# Mutating a minibinder against a Tdi1 domain protein

The target is a T6SS immunity protein Tdi1 domain-containing protein from Micrococcaceae.

Target sequence: MTGITDFVPTGHMPQASIDKYAPLVPAELAVLWTSFGIGTFHKGYLRVVDPNDWSKLVDETYRGFNPLIPIMTTAMGDIIGWDGEMLLLLDYRHGLIRHVLTAKHFLRLIGEERYMEEDLFWSPYPEARERYGVPGPEQCFGYIPILGAGGPEKVENLQILDMHTHIEVIAALMGPLDRFVFHS

Starting binder sequence: GLEEKIERLKAEFEASTDPGEKVLIALQILLAKAQLAGDTKKIGDAKHEYNLFKPATEAWKAAQ

Co-folded model of the target and the binder:
């Protein structure tokens, strides 16, 4: 049984994309595309995506050791993807590449509150959602001014922004992501 | 033209030492690139974000 209990479809996942990408990721992650498709879950925080819509942005803004296949985004502007060995979270807000707990247990853990807080950095989202509403699947909350420019990390400074545009601005100022950290 | 404008903005970005100013210039570059491509959605997104960033950056700096 998966922790995905509130999935809302928001778009079409092309079969060509499934054929291309499902063989390149663990079966546990491929379930997101093959059984659920393009949509949102966990109160709109997590969004399943077609990698073709996000790969160019990742290629331009990520400098890890392996290519990253984007699988999900968060409403806080993170990209979650598979690098051939690990599930990674691109934390553009803080300029960090974070390791997410293993793909083997991902489907079971993804709905648990501790996992959302400690591995997926969800904590500002419930207040932001209450205050501003749910960003659309191509949007995210972004700090204005951005944290890399010295802006304060306060929910009142969040706005709903286009996610591609916002990530491009962060990367223009801070450079592409190249710093790995372990979870907490 | 737009290509020349983009090159001027890139030079201004590299010359700037103020992070808030650099963000605004980066948004102007994104806008100009979107205009060159004729991408109406990207034009709107870049303008929207610029219009939010400019006054917020000024207000934050004034409060320091």
């Amino acid at each position: 049984m998966t922790g995905i209990t509130d999935f809302v479809p928001t778009g079409h996942m092309p079969q060509a994309s499934i054929d291309k990408y499902a063989p390149l990721v663990p079966a546990e992650l491929a379930v997101l595309w093959t059984s659920f498709g393009i949509g949102t879950f966990h109160k709109g925080y997590l969004r399943v995506v077609d990698p073709n819509d996000w790969s160019k942005l990742v290629d331009e803004t990520y400098r890890g050791f392996n290519p990253l296949i984007p699988i999900m985004t968060t409403a806080m502007g993170d990209i979650i993807g598979w690098d051939g060995e690990m599930l990674l979270l691109l934390d553009y807000r803080h300029g960090l590449i974070r390791h997410v707990l293993t793909a083997k247990h991902f489907l079971r853990l993804i709905g648990e509150e501790r996992y959302m807080e400690e591995d997926l950095f969800w904590s500002p989202y419930p207040e932001a959602r209450e205050r501003y509403g749910v960003p659309g699947p191509e949007q995210c909350f972004g700090y204005i001014p951005i944290l890399g420019a010295g802006g304060p990390e306060k929910v009142e400074n969040l706005q709903i922004l286009d996610m591609h545009t916002h990530i491009e601005v962060i990367a223009a100022l801070m450079g592409p992501l190249d710093r790995f950290v372990f979870h907490s | 033209g737009l290509e020349e404008k983009i090159e001027r903005l890139k030079a201004e970005f590299e010359a700037s030492t103020d992070p808030g100013e650099k963000v605004l210039i980066a948004l102007q570059i994104l806008l100009a690139k979107a205009q060159l491509a004729g991408d109406t959605k990207k034009i709107g997104d870049a303008k929207h974000e610029y219009n939010l960033f400019k006054p917020a950056t000024e207000a934050w700096k004034a409060a320091q």

All structures and binding effects described here are computed predictions, not measurements.

1. What does W60→M do to the starting design, where W60 on binder helix 3 rests against the target's loop residues P145, G150 and P152? The mutation is predicted to be advantageous, and this design becomes the current lead. Methionine keeps P145 and G150 but gives up P152, while binder A56 gains contact with P145. A slimmer, flexible side chain may let the helix settle closer to this loop.

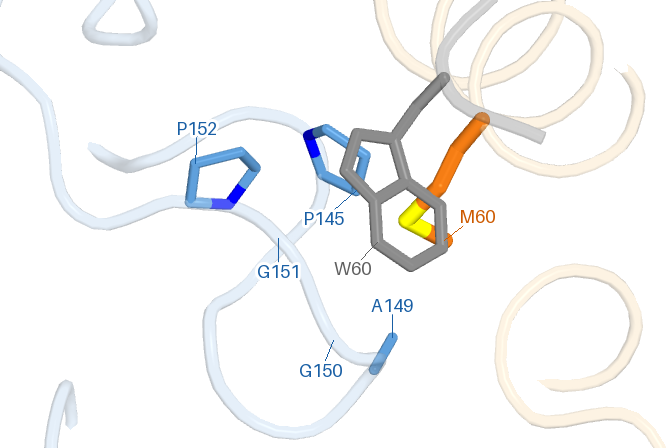
W60→M beside target P145, G150 and P152, with the old side chain gray, the new one orange and target residues blue. Only one of the repeated predictions is pictured each time, with dashes for its possible hydrogen bonds; the text goes by what most predictions agree on, which may be fewer bonds.

2. On binder helix 2, P19 touches target A149 and L173, and L30 lies against target E168, so how does P19→K/L30→F fare? The pair is predicted to be damaging and is dropped. Lysine keeps the proline's partners, and phenylalanine reaches target V169 as well as E168. The ring may be too bulky beside the target helix, though this trial alone cannot separate the mutations.

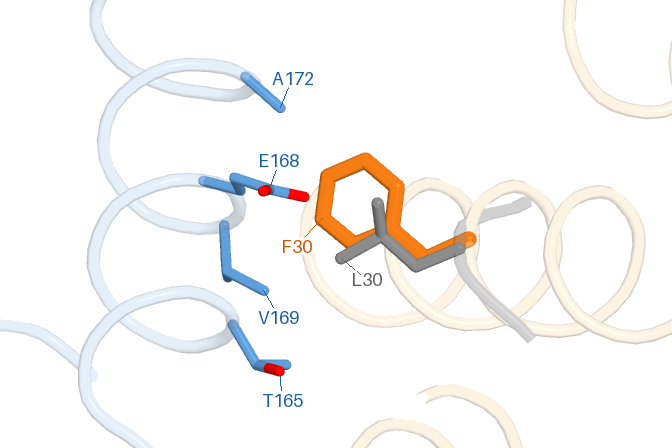
L30→F with target T165, E168, V169 and A172.

3. What follows from D45→T/E58→D on binder helix 3, where D45 sits against the like-charged target D162 and E58 has no lasting target contact? The change is predicted to be advantageous, and both mutations enter the current lead. T45 touches target D162 and T165, while D58 stays off the interface. Binder E49 trades target H166 for T165 and a hydrogen bond to the D162 backbone, binder F13 meets target A172, and binder K41 loses its salt bridge to D162. Relief of charge repulsion is a plausible reason, but neither mutation is tested alone here.

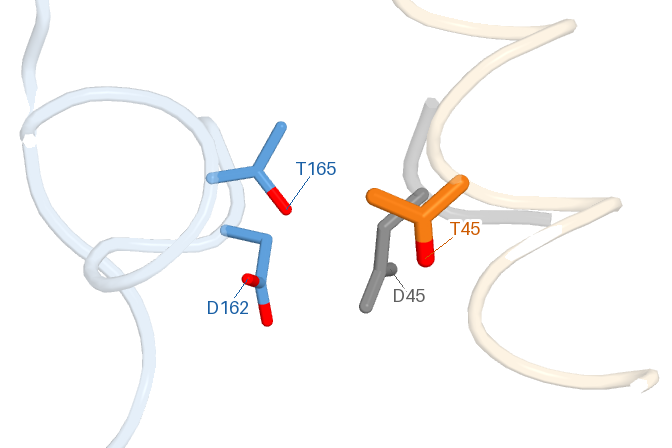
D45→T next to target D162 and T165.

4. How does the design respond to F53→Q, which replaces a helix 3 ring lying against target I144, I146 and L161? Glutamine is predicted to be advantageous and is carried forward. It retains only I144, but binder K42 gains a salt bridge to target E168, and binder T45 and E49 form hydrogen bonds to target T165 and H166, respectively. Some packing is lost elsewhere, including binder F13 against target A172. Removing the ring may allow helix 3 to sit in a way that suits these polar pairings.

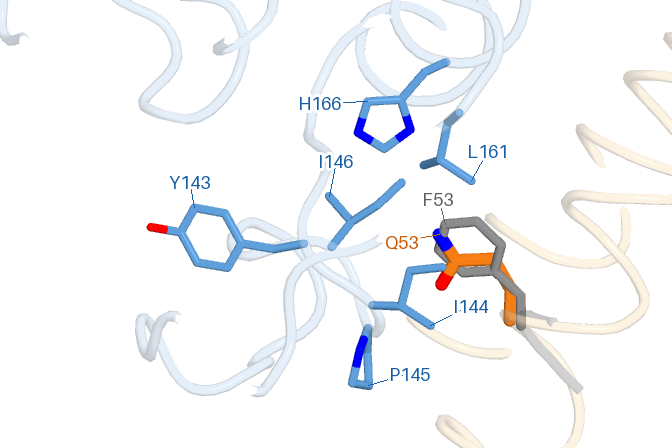
F53→Q among target I144, I146, L161 and H166.

5. On binder helix 3, K41 now forms a salt bridge with target E138, and H48 grazes target I160 and L161, so what comes of K41→H/H48→W? The pair is predicted to be tolerated, with no clear gain, and the current lead stands. H41 hydrogen-bonds to target D162, and W48 to the backbone of I160. These bonds may simply offset the lost salt bridge.

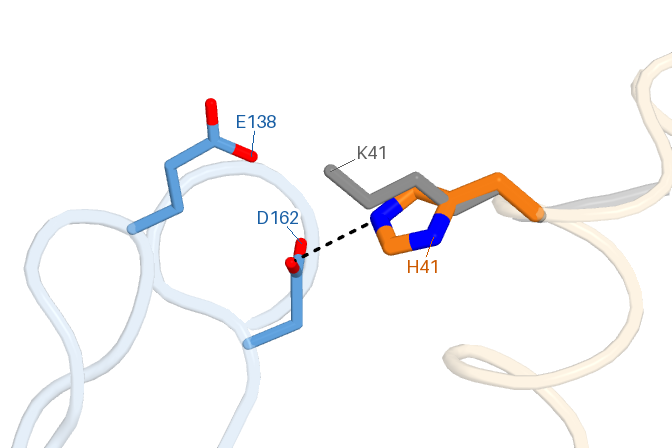
K41→H with target E138 and D162.

6. What is the effect of E49→Y, given that this helix 3 glutamate touches target L161 and H166 and hydrogen-bonds to the histidine? It is predicted to be damaging, so glutamate stays. Tyrosine keeps those interactions and adds target I144, T165 and V169, but binder Q53 loses I144. The larger side chain may displace its neighbor, and a neutral hydroxyl may be a poorer partner for H166 than a carboxylate.

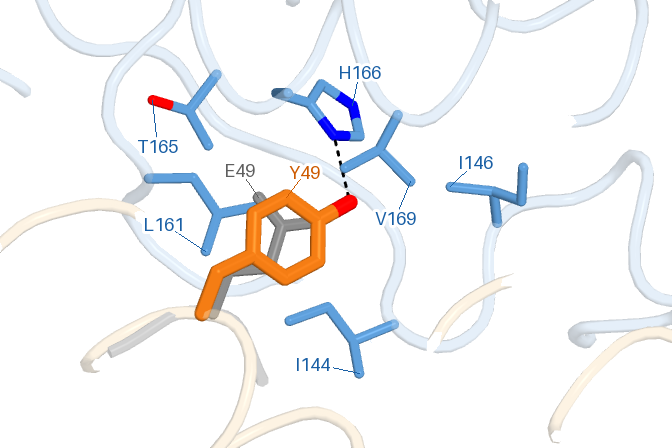
E49→Y amid target I144, L161, T165, H166 and V169.

7. Binder Q53 leans on target I144 from helix 3, so what happens with Q53→Y? This mutation is predicted to be severely damaging and is discarded. Tyrosine touches target I144 and V169 and hydrogen-bonds to H166. Despite some new contacts elsewhere, the links from binder K42 to target E168 and from binder T45 to target T165 disappear. Both were also absent with phenylalanine here, suggesting that an aromatic ring at position 53 shifts the helix away from those pairings.

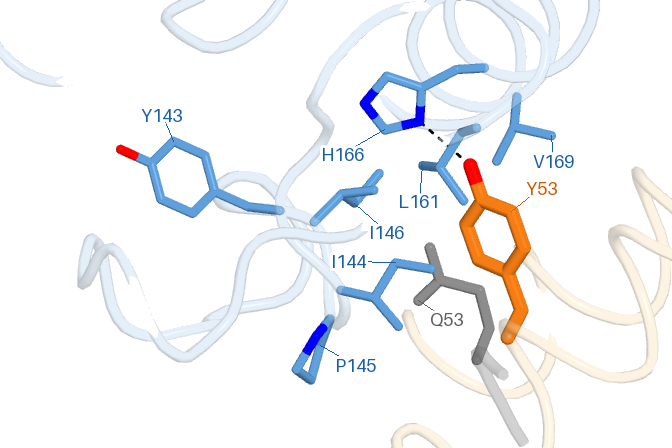
Q53→Y with target I144, I146, H166 and V169.

8. What does K41→N/L52→W bring to helix 3, where K41 pairs with target E138 and L52 contacts target I144 and Q159? The mutations are predicted to be tolerated, leaving the current lead as it is. Asparagine has no stable target partner, and tryptophan meets the same residues as leucine. The salt bridge seems dispensable and position 52 seems to have spare room, although opposing effects could be cancelling.

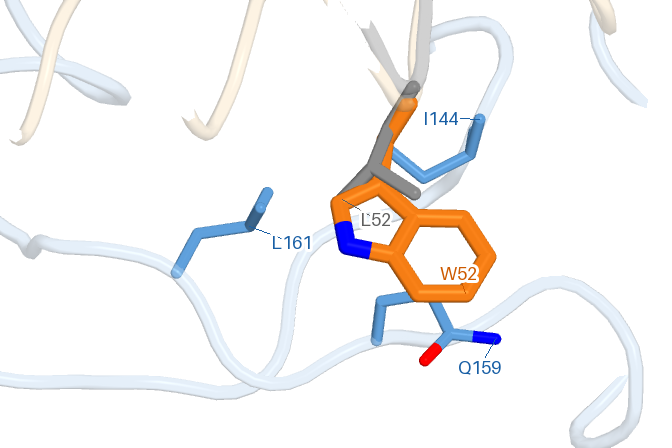
L52→W beside target I144, Q159 and L161.

9. How does H48→S turn out, when the helix 3 histidine only brushes target I160 and L161? Serine is predicted to be neutral and is not adopted. It makes no persistent contact with the target. Together with the tryptophan in trial 5, this suggests that position 48 lies at the margin of the interface, where size matters little.

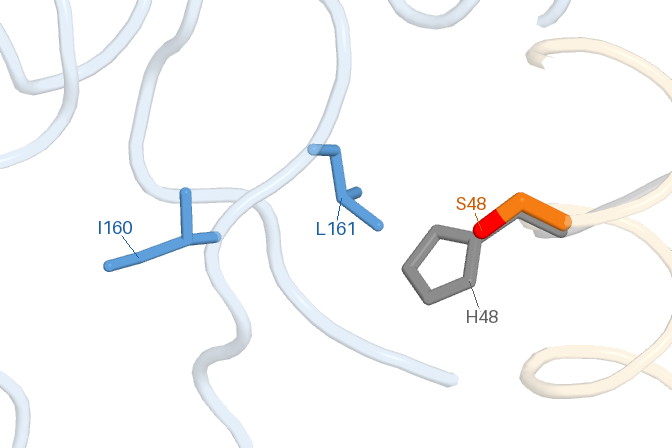
H48→S near target I160 and L161.

10. On binder helix 3, T45 touches target D162 and hydrogen-bonds to target T165, which A46 just skims, so what results from T45→D/A46→V? The pair is predicted to be tolerated, and the current lead is unchanged. Aspartate again lies close to the negative D162, and valine still hardly reaches T165. Binder K41 switches its salt bridge from target E138 to D162, binder K42 meets T165, and binder H48 bonds to the backbone of target I160. These adjustments may compensate for the repulsion, or it may cost less than trial 3 suggests.

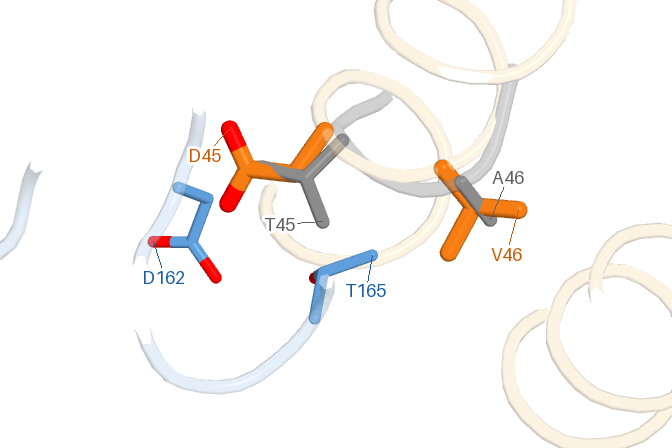
T45→D/A46→V with target D162 and T165.

11. What happens when L27→F replaces the helix 2 leucine that rests on target V169? The swap is predicted to be damaging, and leucine remains. Phenylalanine still touches V169, but binder K22 loses target L173 and binder V23 loses V169. New hydrogen bonds from binder Q53 to the backbone of target Y143 and I146 apparently do not make up for this. The ring may wedge part of helix 2 away from the target helix.

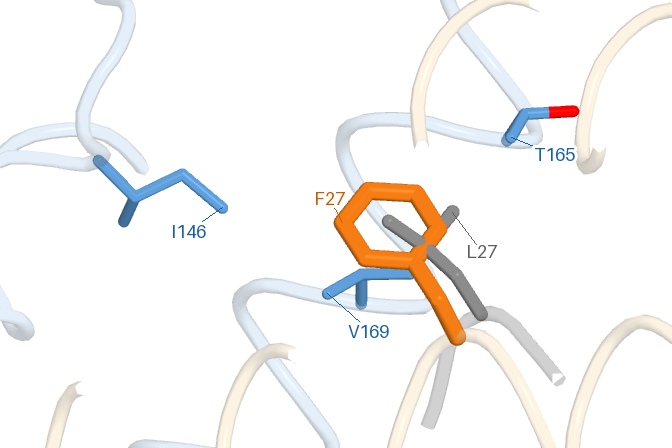
L27→F beside target I146, T165 and V169.

12. K42 on binder helix 3 forms a salt bridge with target E168, so how does K42→N fare? Asparagine is predicted to be tolerated, though it does not enter the current lead. It makes only glancing contact with target T165, while binder F13 regains target A172. The salt bridge appears to be worth little by itself, so it probably cannot alone explain the outcomes at position 53.

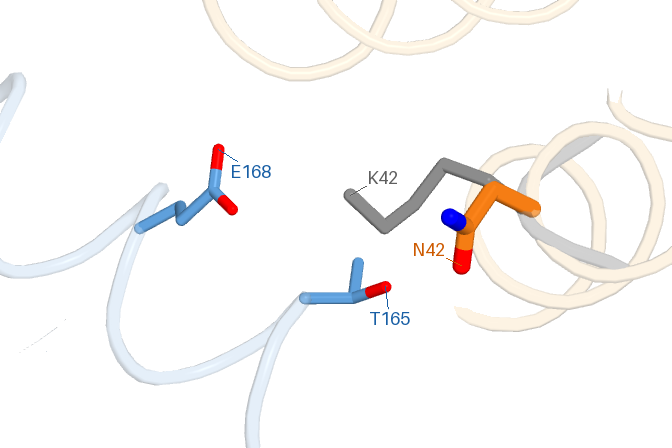
K42→N with target T165 and E168.

13. What comes of E49→I/A56→E on helix 3, where E49 touches target L161 and hydrogen-bonds to H166, and A56 sits against target I144 and P145? Together they are predicted to be damaging, and neither is kept. Isoleucine contacts target L161, T165 and H166 without the hydrogen bond, E56 retains only P145, and binder Q53 slips from I144 to P145. The cost could come from the missing bond, from placing a charge against a nonpolar loop, or from both.

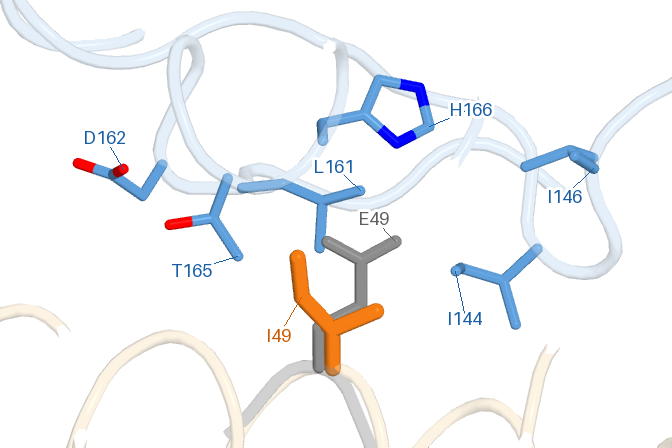
E49→I among target L161, D162, T165 and H166.

14. With L27 on binder helix 2 against target V169, and Q53 on helix 3 against target I144, what does L27→H/Q53→V do? The combination is predicted to be very damaging, so the current lead holds. Each new residue keeps its predecessor's partner, yet binder K41, K42 and T45 lose their polar links to target E138, E168 and T165, respectively. Histidine may suit the nonpolar V169 poorly, and β-branched valine may disturb helix 3, but their shares of the loss are unknown.

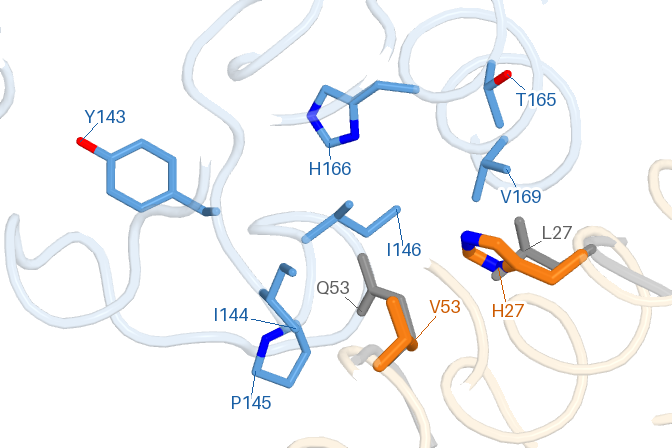
L27→H/Q53→V with target I144, I146, H166 and V169.

15. What does P19→K do alone, at a helix 2 position where proline now touches only target A149? It is predicted to make little difference, and proline is retained. Lysine contacts A149 and extends to target L173, presumably through its hydrocarbon stem. This points to L30→F as the likelier cause of the loss in trial 2, although the current lead has changed since then.

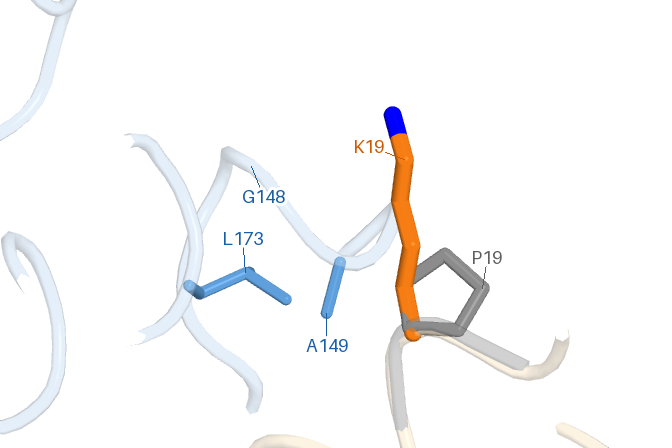
P19→K near target G148, A149 and L173.

16. How does P19→Q compare with that same proline beside target A149? Glutamine is predicted to be tolerated, without displacing the current lead. It touches target A149 and L173, while binder K22 loses L173 and binder V23 loses target V169. Position 19 seems to accept quite different side chains without profiting from extra reach.

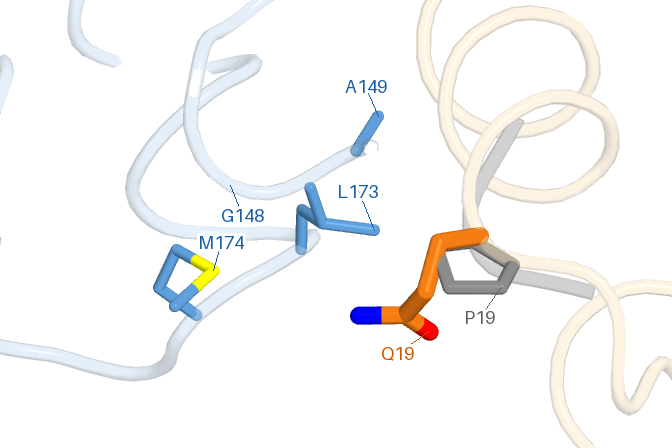
P19→Q with target G148, A149, L173 and M174.

17. D58 on binder helix 3 has no regular partner on the target, so what is the effect of D58→E? Restoring the starting residue is predicted to be neutral, and D58 stays. Glutamate likewise remains clear of the target. That makes D45→T the likelier source of the gain in trial 3, although trial 10 shows that threonine can be replaced in another setting.

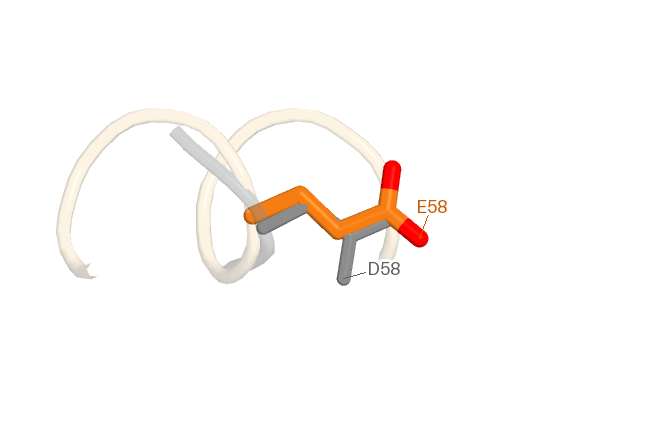
D58→E, with no target residue near enough to be drawn.

18. What follows from F13→T/E49→Y, when F13 on binder helix 1 lightly touches target A172, and E49 on helix 3 contacts target L161 and hydrogen-bonds to H166? The pair is predicted to be damaging and is set aside. Threonine makes no lasting target contact. Tyrosine again spreads across target I144, L161, T165, H166 and V169 and keeps the hydrogen bond, while binder Q53 and A56 both lose I144. Given trial 6, tyrosine could account for the loss without any contribution from F13→T.

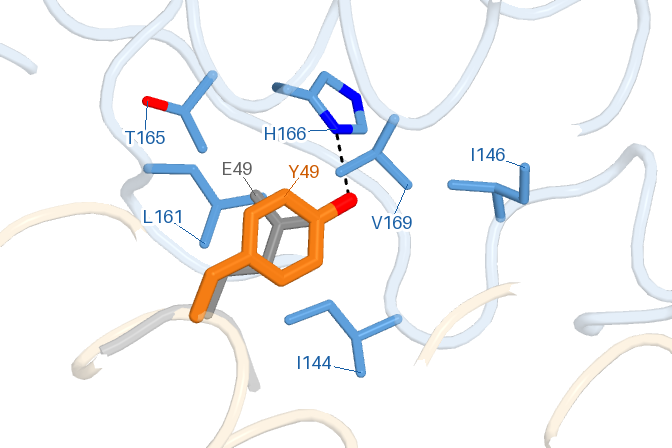
E49→Y surrounded by target I144, I146, L161, T165, H166 and V169.

The best design overall comes from trial 4 and carries D45→T/F53→Q/E58→D/W60→M. It is predicted to be far better than the starting design, and its interface is modelled with confidence.

Final binder sequence: GLEEKIERLKAEFEASTDPGEKVLIALQILLAKAQLAGDTKKIGTAKHEYNLQKPATDAMKAAQ

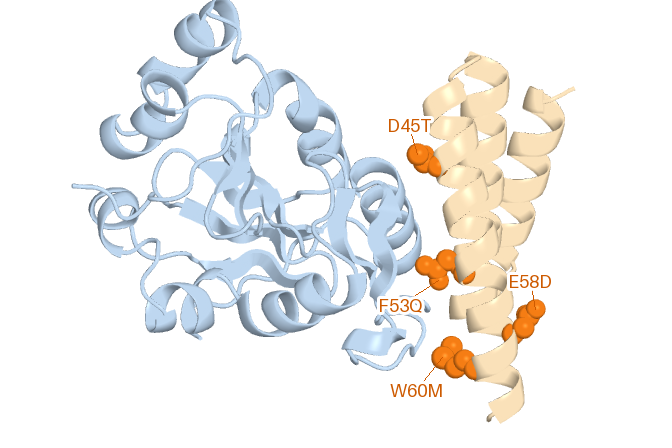
The whole final complex, with the target pale blue, the binder pale orange and side chains that differ from the start shown as orange spheres.

The predictions favor a binder that meets the target's nonpolar patches with nonaromatic side chains of modest size. On binder helix 2, V23 and L27 cover the patch formed by target I146, V169 and L173, flanked by binder K22 and L30. Leucine is preferred to phenylalanine at position 27, and probably at 30. On helix 3, L52, Q53, A56 and M60 follow the target loop from I144 to G150, with glutamine favored at 53 and methionine over tryptophan at 60. The favored polar contacts come from glutamate at 49, facing target H166, and less certainly from threonine at 45, beside target D162 and T165. Binder positions 19, 41, 42, 48 and 58 appear permissive, and 52 seems to accept a larger residue.

The predictions argue against aromatic rings at binder positions 27, 49 and especially 53, even where they add contacts. They also disfavor L27→H/Q53→V and E49→I/A56→E, each tested only as a pair. Against this target, they favor side chains that fit alongside their neighbors over those that merely touch more of the surface.